# Fitting a minibinder to a Mycobacteriaceae superoxide dismutase

The surface this binder covers is mostly helical: a stretch of leucines, valines and alanines with polar and charged side chains around it. It belongs to a Mycobacteriaceae protein annotated as superoxide dismutase, and the sequence here may be just one domain. The structures are predictions, and every gain or loss in binding is a computational model's judgment of them, with nothing measured.

Target sequence: MPDNAFDPSSLEVPKAADLRRAVEAVLLYRDQDISGVGMVLDEAAAEHRTTHVVAALLFLLNRELDQQARFHGEDAVVGALRTMIAAVAATEEDD

Starting binder, 65 residues: NKSKEEQIEELMEKSLENFINFVKKFKKENGLEGVDSEEVRLYDEALGLLFIVDFLIKKFKILSQ

The predicted pose of the binder on its target:
Amino acid sequence: MPDNAFDPSSLEVPKAADLRRAVEAVLLYRDQDISGVGMVLDEAAAEHRTTHVVAALLFLLNRELDQQARFHGEDAVVGALRTMIAAVAATEEDD
Amino acid sequence: NKSKEEQIEELMEKSLENFINFVKKFKKENGLEGVDSEEVRLYDEALGLLFIVDFLIKKFKILSQ
């Protein structure tokens, strides 16, 4: 109901910069640029927006999963993610 | 002449090893080794998402060949 005024500028409101930083981090990670990823995350942290960059990364991930589910089917995408979880869990046990 | 399945299995092994090494170097270069804070946990979440996105892009590139 419009009678309940929410302030859209609250900490929960996404900003374009959150998405820009998420995309920058993806490109830098793929380039193996450790310092670059650090700088992007530090810039977000300085603005208290690290959580929003994480949310933007989740948004990008979901868009990629949706697109790939269109080409290969939902079961194949979910199966690939479950295989990744199993591989990571095996690494955790070696700690 | 590796099958697509074999290529993807090798990709997962290499990607996970690369991610573990990336995080170790990241923590060392940024003075975050052994730091347990909310901010470092957020960095860990971001790094994990970067790994997953990168792996999926590479995997589907193999499937598209």

The binder uses two helices. Helix 1 touches the target around Q32 to L41 and at M84 to V88, while helix 2 supplies most of the hydrophobic contact. Mutations always refer to the binder. Each mutant is compared with the baseline, meaning the best design so far.

## Helix 2 and the surface around target L41

The first mutant, A46M, scores far below the baseline. The binder's A46 sits in helix 2 with its methyl group against target L41. With methionine there, the model cannot place the binder reliably, so there are no new contacts to read. A plausible inference is that the site fits alanine closely and has little room for a long side chain.

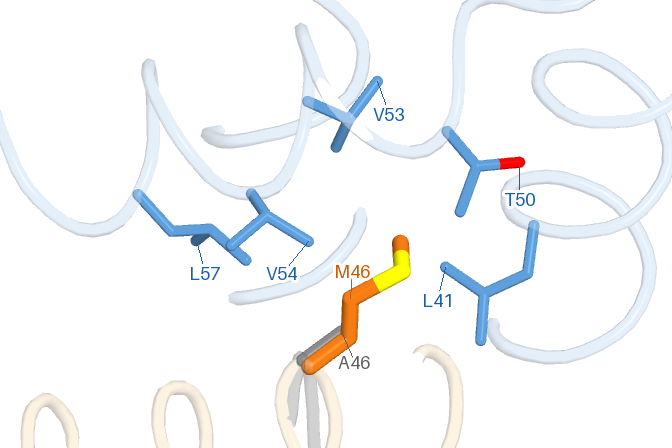
A46M near target L41, T50, V53, V54 and L57, with the old side chain gray, the new one orange and target residues blue, as in all the close-ups. Dashes in these pictures mark polar contacts in a single prediction; some don't hold up in repeat predictions, and the text doesn't count them.

Y43M with L50Y also lands far below. The binder's Y43 lies against target L41, A45 and T50 and hydrogen-bonds to D42 and the nearby backbone, while its L50 nestles among target A25, V26, Y29 and L57. The mutant has no dependable binding geometry. Losing the tyrosine hydroxyl could be responsible, as could forcing a polar-tipped ring into a leucine's site.

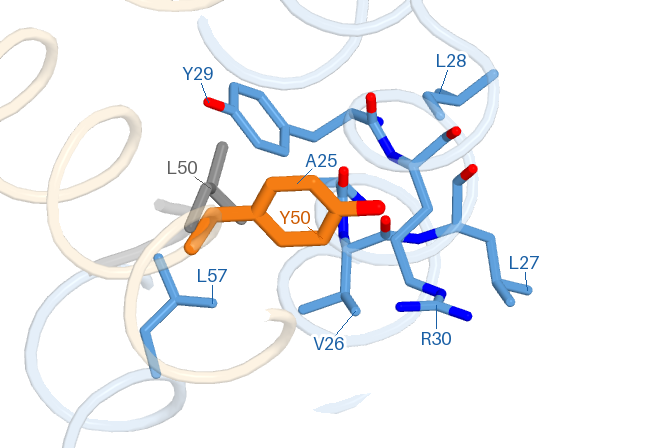
L50Y laid onto the earlier design's pose, among target A25 through R30 and L57.

Combining Y43V and L63N gives a score far below the baseline. Valine only grazes target L41 and makes none of the tyrosine's hydrogen bonds. At the far end of helix 2, asparagine gives up the leucine's contact with target H72. The richer contacts at position 43 make it my main suspect, but the pair cannot be separated.

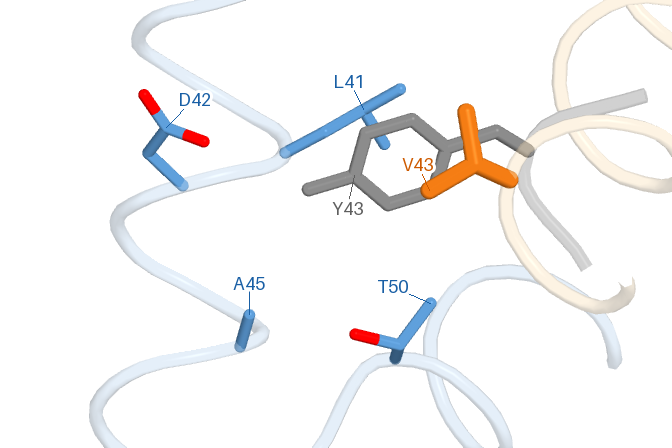
Y43V beside target L41, D42, A45 and T50.

F22M plus E45R scores far below as well. F22, in helix 1, spreads its ring across target Y29, Q32, D33, I34 and V37, and the binder's E45 rests on target V54. The predicted complex is too uncertain to interpret. Either giving up a broad aromatic surface or reversing a charge might explain that.

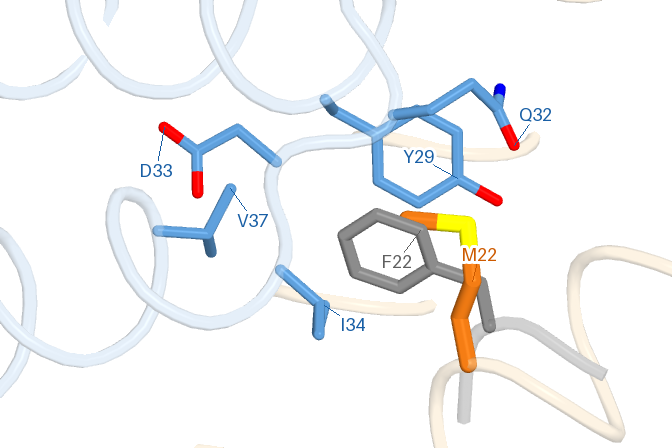
F22M with target Y29, Q32, D33, I34 and V37.

The L42K, A46I mutant comes in below the baseline. Lysine only skims target T50 and T51, where leucine leaned on T50. Isoleucine keeps target L41 and adds V53, V54 and L57, but the binder's Y43 loses target T50 and a backbone hydrogen bond, and its E45 loses V54. The extra bulk may be gaining contacts by displacing its neighbours, though the lysine could also contribute.

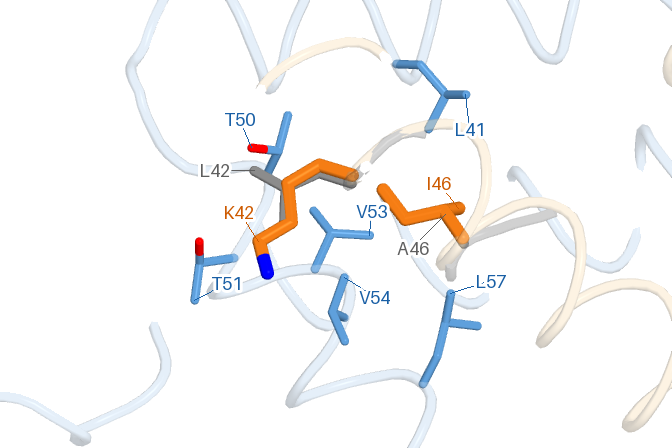
A46I and L42K with target L41, T50, T51, V53, V54 and L57.

## Helix 1, the loop and the flanks of helix 2

K25Q with S37T scores above the baseline. Glutamine touches target I34 just as lysine did, and position 37, in the binder's loop, has no steady target contact before or after. Elsewhere, binder M12 gains target T83, E39 gains A45 and F60 gains F71. This suggests a subtle reseating, although the local contacts don't explain the gain. Both mutations are carried forward.

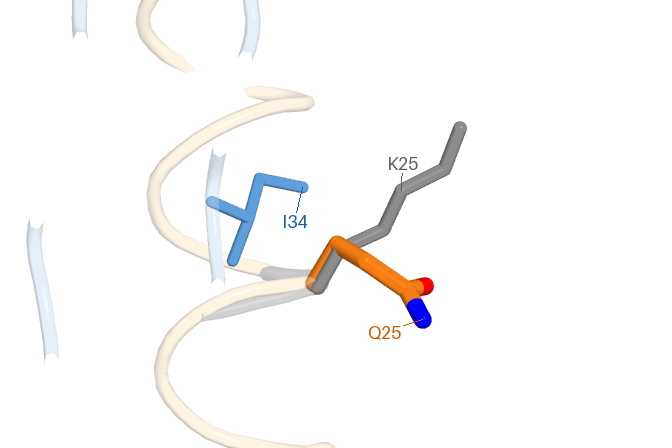
K25Q next to target I34.

Pairing L42Y with V53G drops the score far below the new baseline. Tyrosine covers target T50 and T51, but glycine loses the valine's contact with target V26 and hardly reaches L61. The binder's Y43 also loses its backbone hydrogen bonds. Glycine probably leaves a hydrophobic cavity and loosens the helix, though the tyrosine's share is unknown.

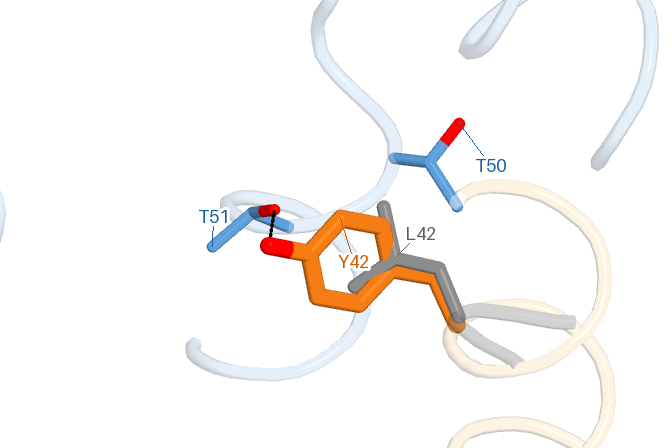
L42Y beside target T50 and T51.

On its own, F51Y scores below the baseline. Both rings contact target M84 from helix 2, but in the mutant the binder's M12 no longer does. The added hydroxyl may disturb the way the two binder helices share that methionine.

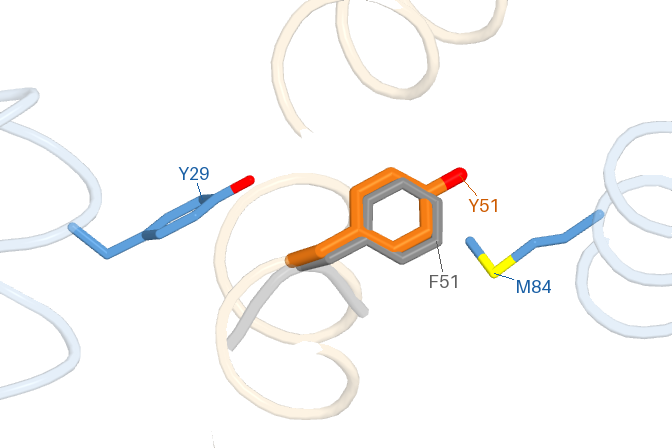
F51Y with target Y29 and M84.

V35K together with L63K falls far below. Loop position 35 stays clear of the target, and lysine at 63 still touches target H72. Binder F19 and I20 even gain contacts with target Y29 and T91, respectively, so the contacts offer no explanation for the drop.

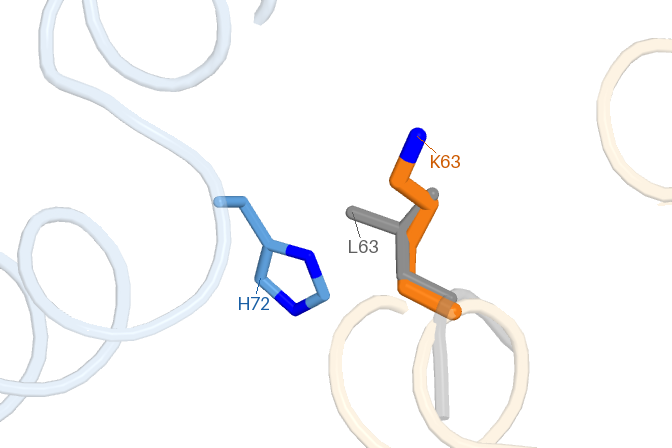
L63K next to target H72.

L16Y leaves the design below the baseline. In helix 1, leucine touches target A87 and V88, whereas tyrosine shifts to V88 and T91. The binder's E39 also loses target A45. The larger ring seems to fit less well beside A87, and reaching farther does not make up for it.

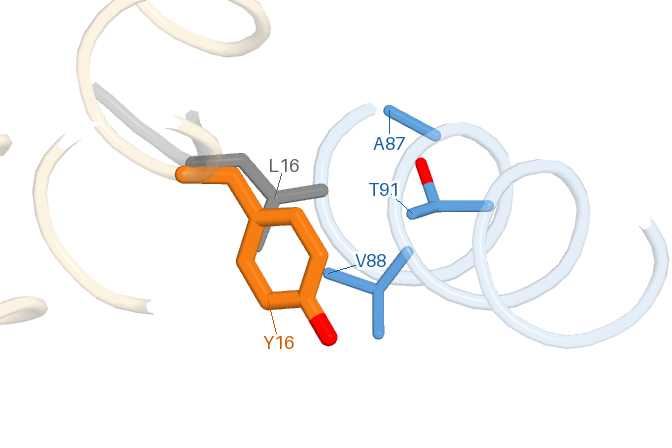
L16Y with target A87, V88 and T91.

## Along helix 2, from target V54 to H72

The score for E45P with F60W is far below the baseline's. The binder's E45 touches target V54, and its F60 lies against target Q68, F71 and H72. No trustworthy arrangement emerges for the mutant. Proline inside a helix is an obvious concern because it lacks a backbone NH, but the bulkier tryptophan may matter too.

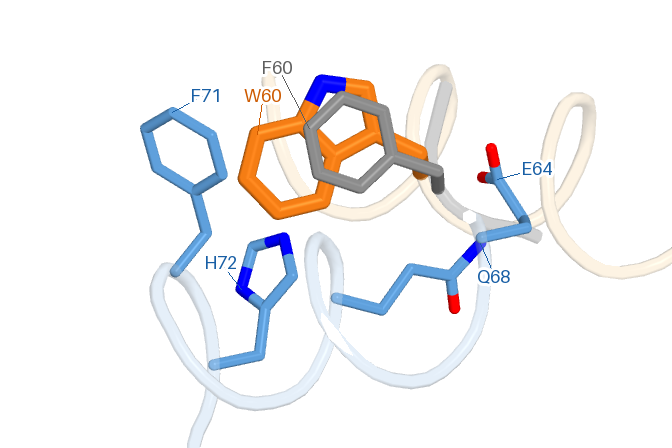
F60W laid onto the earlier design's pose, near target E64, Q68, F71 and H72.

A46R and L50M together score far below. These replace the methyl against target L41 and the leucine against target A25, V26, Y29 and L57, and again the model cannot settle on a complex. Arginine brings both length and charge to a hydrophobic site, so it is a likely cause, although methionine's effect is not isolated.

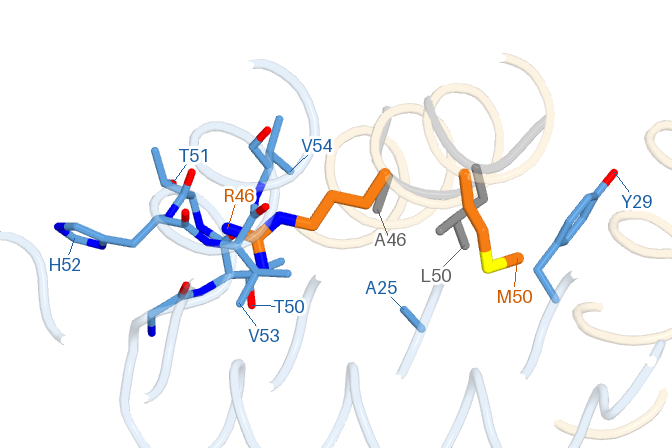
L50M and A46R laid onto the earlier design's pose, with target A25, Y29 and R49 through V54.

With I57N and S64N, the mutant ends up far below the baseline. Isoleucine rests against target R30, while asparagine only brushes R30 and E64. Position 64 loses its faint contact with target H72. Binder K61 now lies close to target R30, positive against positive, while binder L56 loses target L65 and M12 loses T83 and A87. The end of helix 2 may be seated less well.

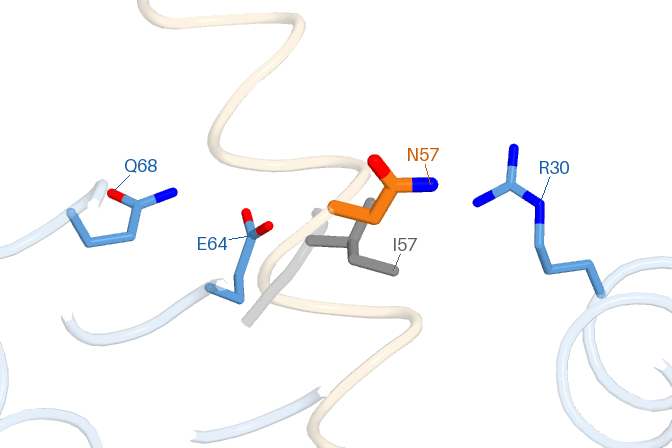
I57N with target R30, E64 and Q68.

The single mutation A46G scores far below. Glycine loses target L41 and has only glancing contact with V54 and L57. The binder's E45 also leaves target V54, and a new hydrogen bond from binder E29 to target S35 does not compensate. Since the larger residues lose too, alanine appears to provide just enough filling while favoring the helix.

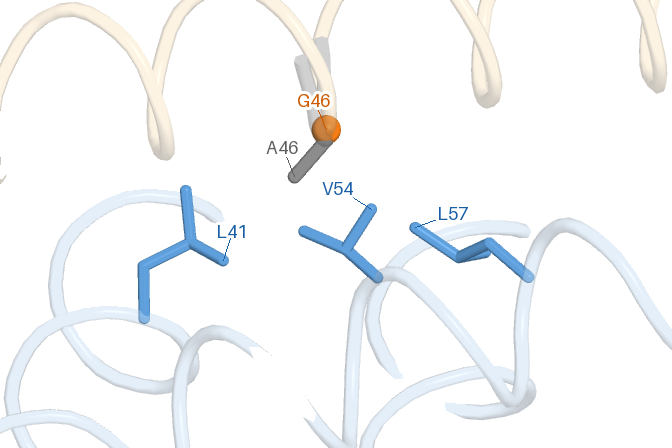
A46G with target L41, V54 and L57.

## Where both helices meet target Y29 to D42

F19L plus L47M comes out far below the baseline. Position 19 grazes target Y29 either way, and position 47 loses a faint contact with target V37. The larger changes are indirect: binder F26 loses target V37 and L41, and binder K58 approaches the like charge of target R30. The original residues may brace the two helices against each other.

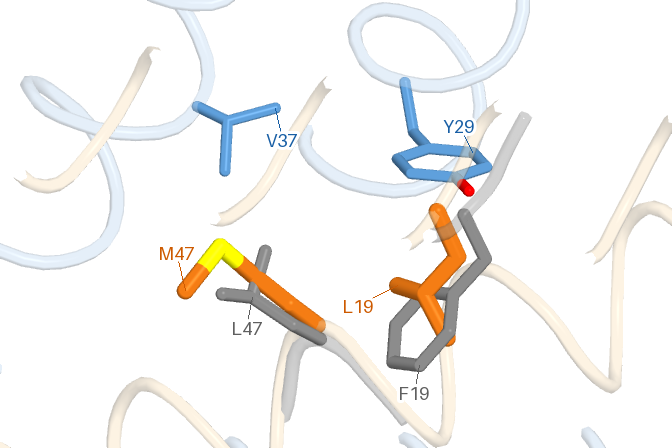
F19L and L47M with target Y29 and V37.

N30K scores above the baseline. The helix 1 asparagine hardly reaches target D42, whereas lysine forms a salt bridge with it and lies across target G38. That pairing probably accounts for the gain, which comes even though binder Y43 loses its backbone hydrogen bonds and E39 loses target A45. N30K joins the baseline.

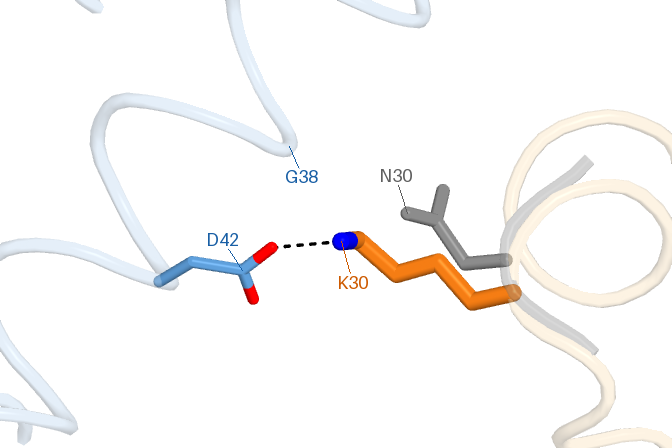
N30K with target G38 and D42.

Y43H takes the score far below this baseline. Tyrosine still contacts target L41, A45 and T50 and hydrogen-bonds to D42, but histidine retains only a light touch on L41. Binder E45 loses target V54 too. A smaller polar ring apparently cannot supply tyrosine's combination of reach, surface and hydroxyl.

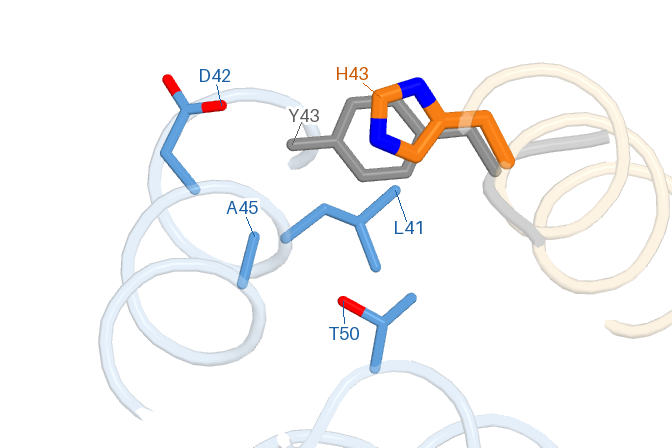
Y43H with target L41, D42, A45 and T50.

## Helix 2 against the target's leucines and alanines

For L49F with L63Y, the score is far below the baseline. Phenylalanine keeps the leucine's contacts with target V54, L57 and L58 and adds L61, and tyrosine keeps target H72. Binder L16 loses target V88. Crowding is possible, but these contacts don't account for so large a loss.

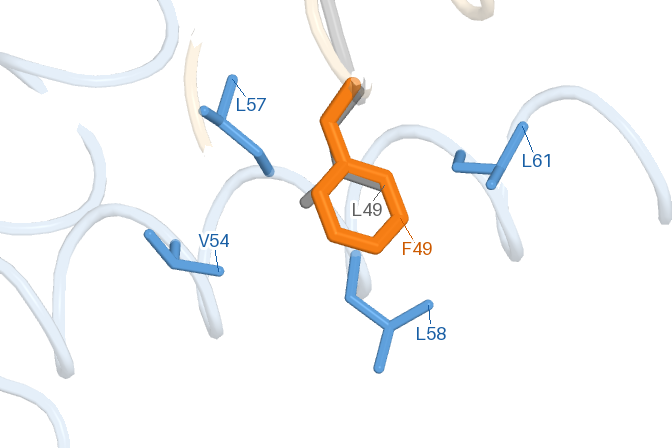
L49F with target V54, L57, L58 and L61.

L56V with K59F scores above the baseline. Valine keeps target L65 and phenylalanine keeps target A80, while both positions lose hydrogen bonds to target Q68. Binder F60 trades target F71 for A76, V77 and A80, and binder L63 leaves target H72. A smaller residue at 56 and an aromatic one at 59 may together let the helix settle onto this nonpolar patch. Both are kept.

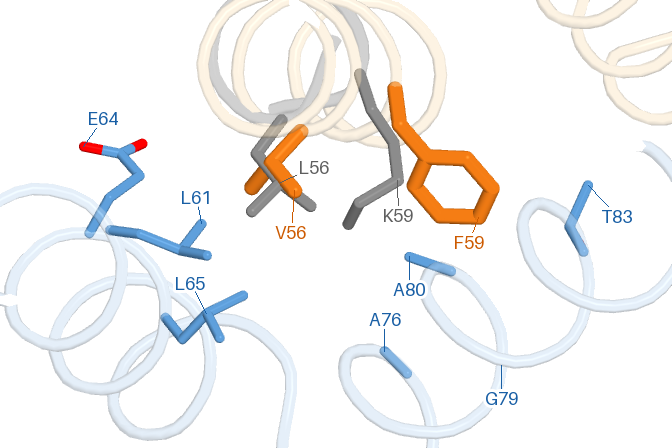
L56V and K59F with target L61, E64, L65, A76, G79, A80 and T83.

## What the target wants

The best design carries K25Q, N30K, S37T, L56V and K59F. It scores far above the starting binder, and its interface is confidently predicted.

Final sequence: NKSKEEQIEELMEKSLENFINFVKQFKKEKGLEGVDTEEVRLYDEALGLLFIVDFVIKFFKILSQ

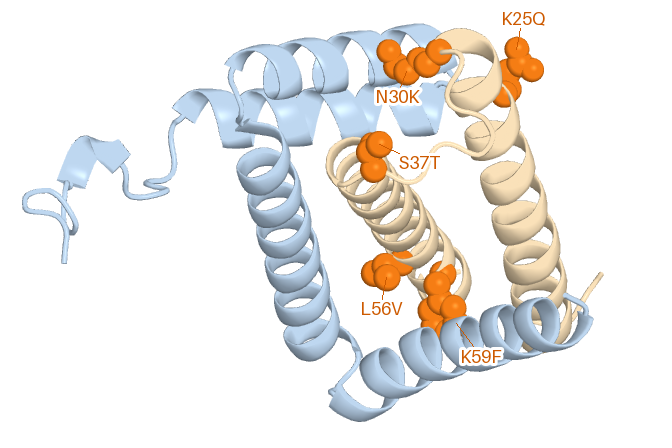
The final complex, with the target pale blue, the binder pale orange and side chains that differ from the start as orange spheres.

The predictions favor a closely fitted hydrophobic face on binder helix 2: alanine at 46 against target L41, leucines at 49 and 50 around target L57, valine at 53 by target V26 and L61, and phenylalanine at 51 on target M84. In helix 1, F22 and F26 cover target I34 and V37, and leucine is preferred to tyrosine at 16. At the end of helix 2, the V56 and F59 pair is favored, with F60 lying on target A76, V77 and A80.

Polar contacts do best where they reach a specific partner. Binder Y43 and K30 both engage target D42, and binder D54 pairs with target R30 throughout the improvement from start to final design, although it is never itself mutated.

The predictions argue against resizing A46, replacing Y43 or adding a hydroxyl at 51. Paired mutations give less direct warnings against glycine or proline within helix 2, positive charge drifting toward target R30, and changes at 19 and 47, which may support the fold. Extra contacts alone are a poor guide to predicted binding, since several bulkier mutants touch more of the target and still score lower.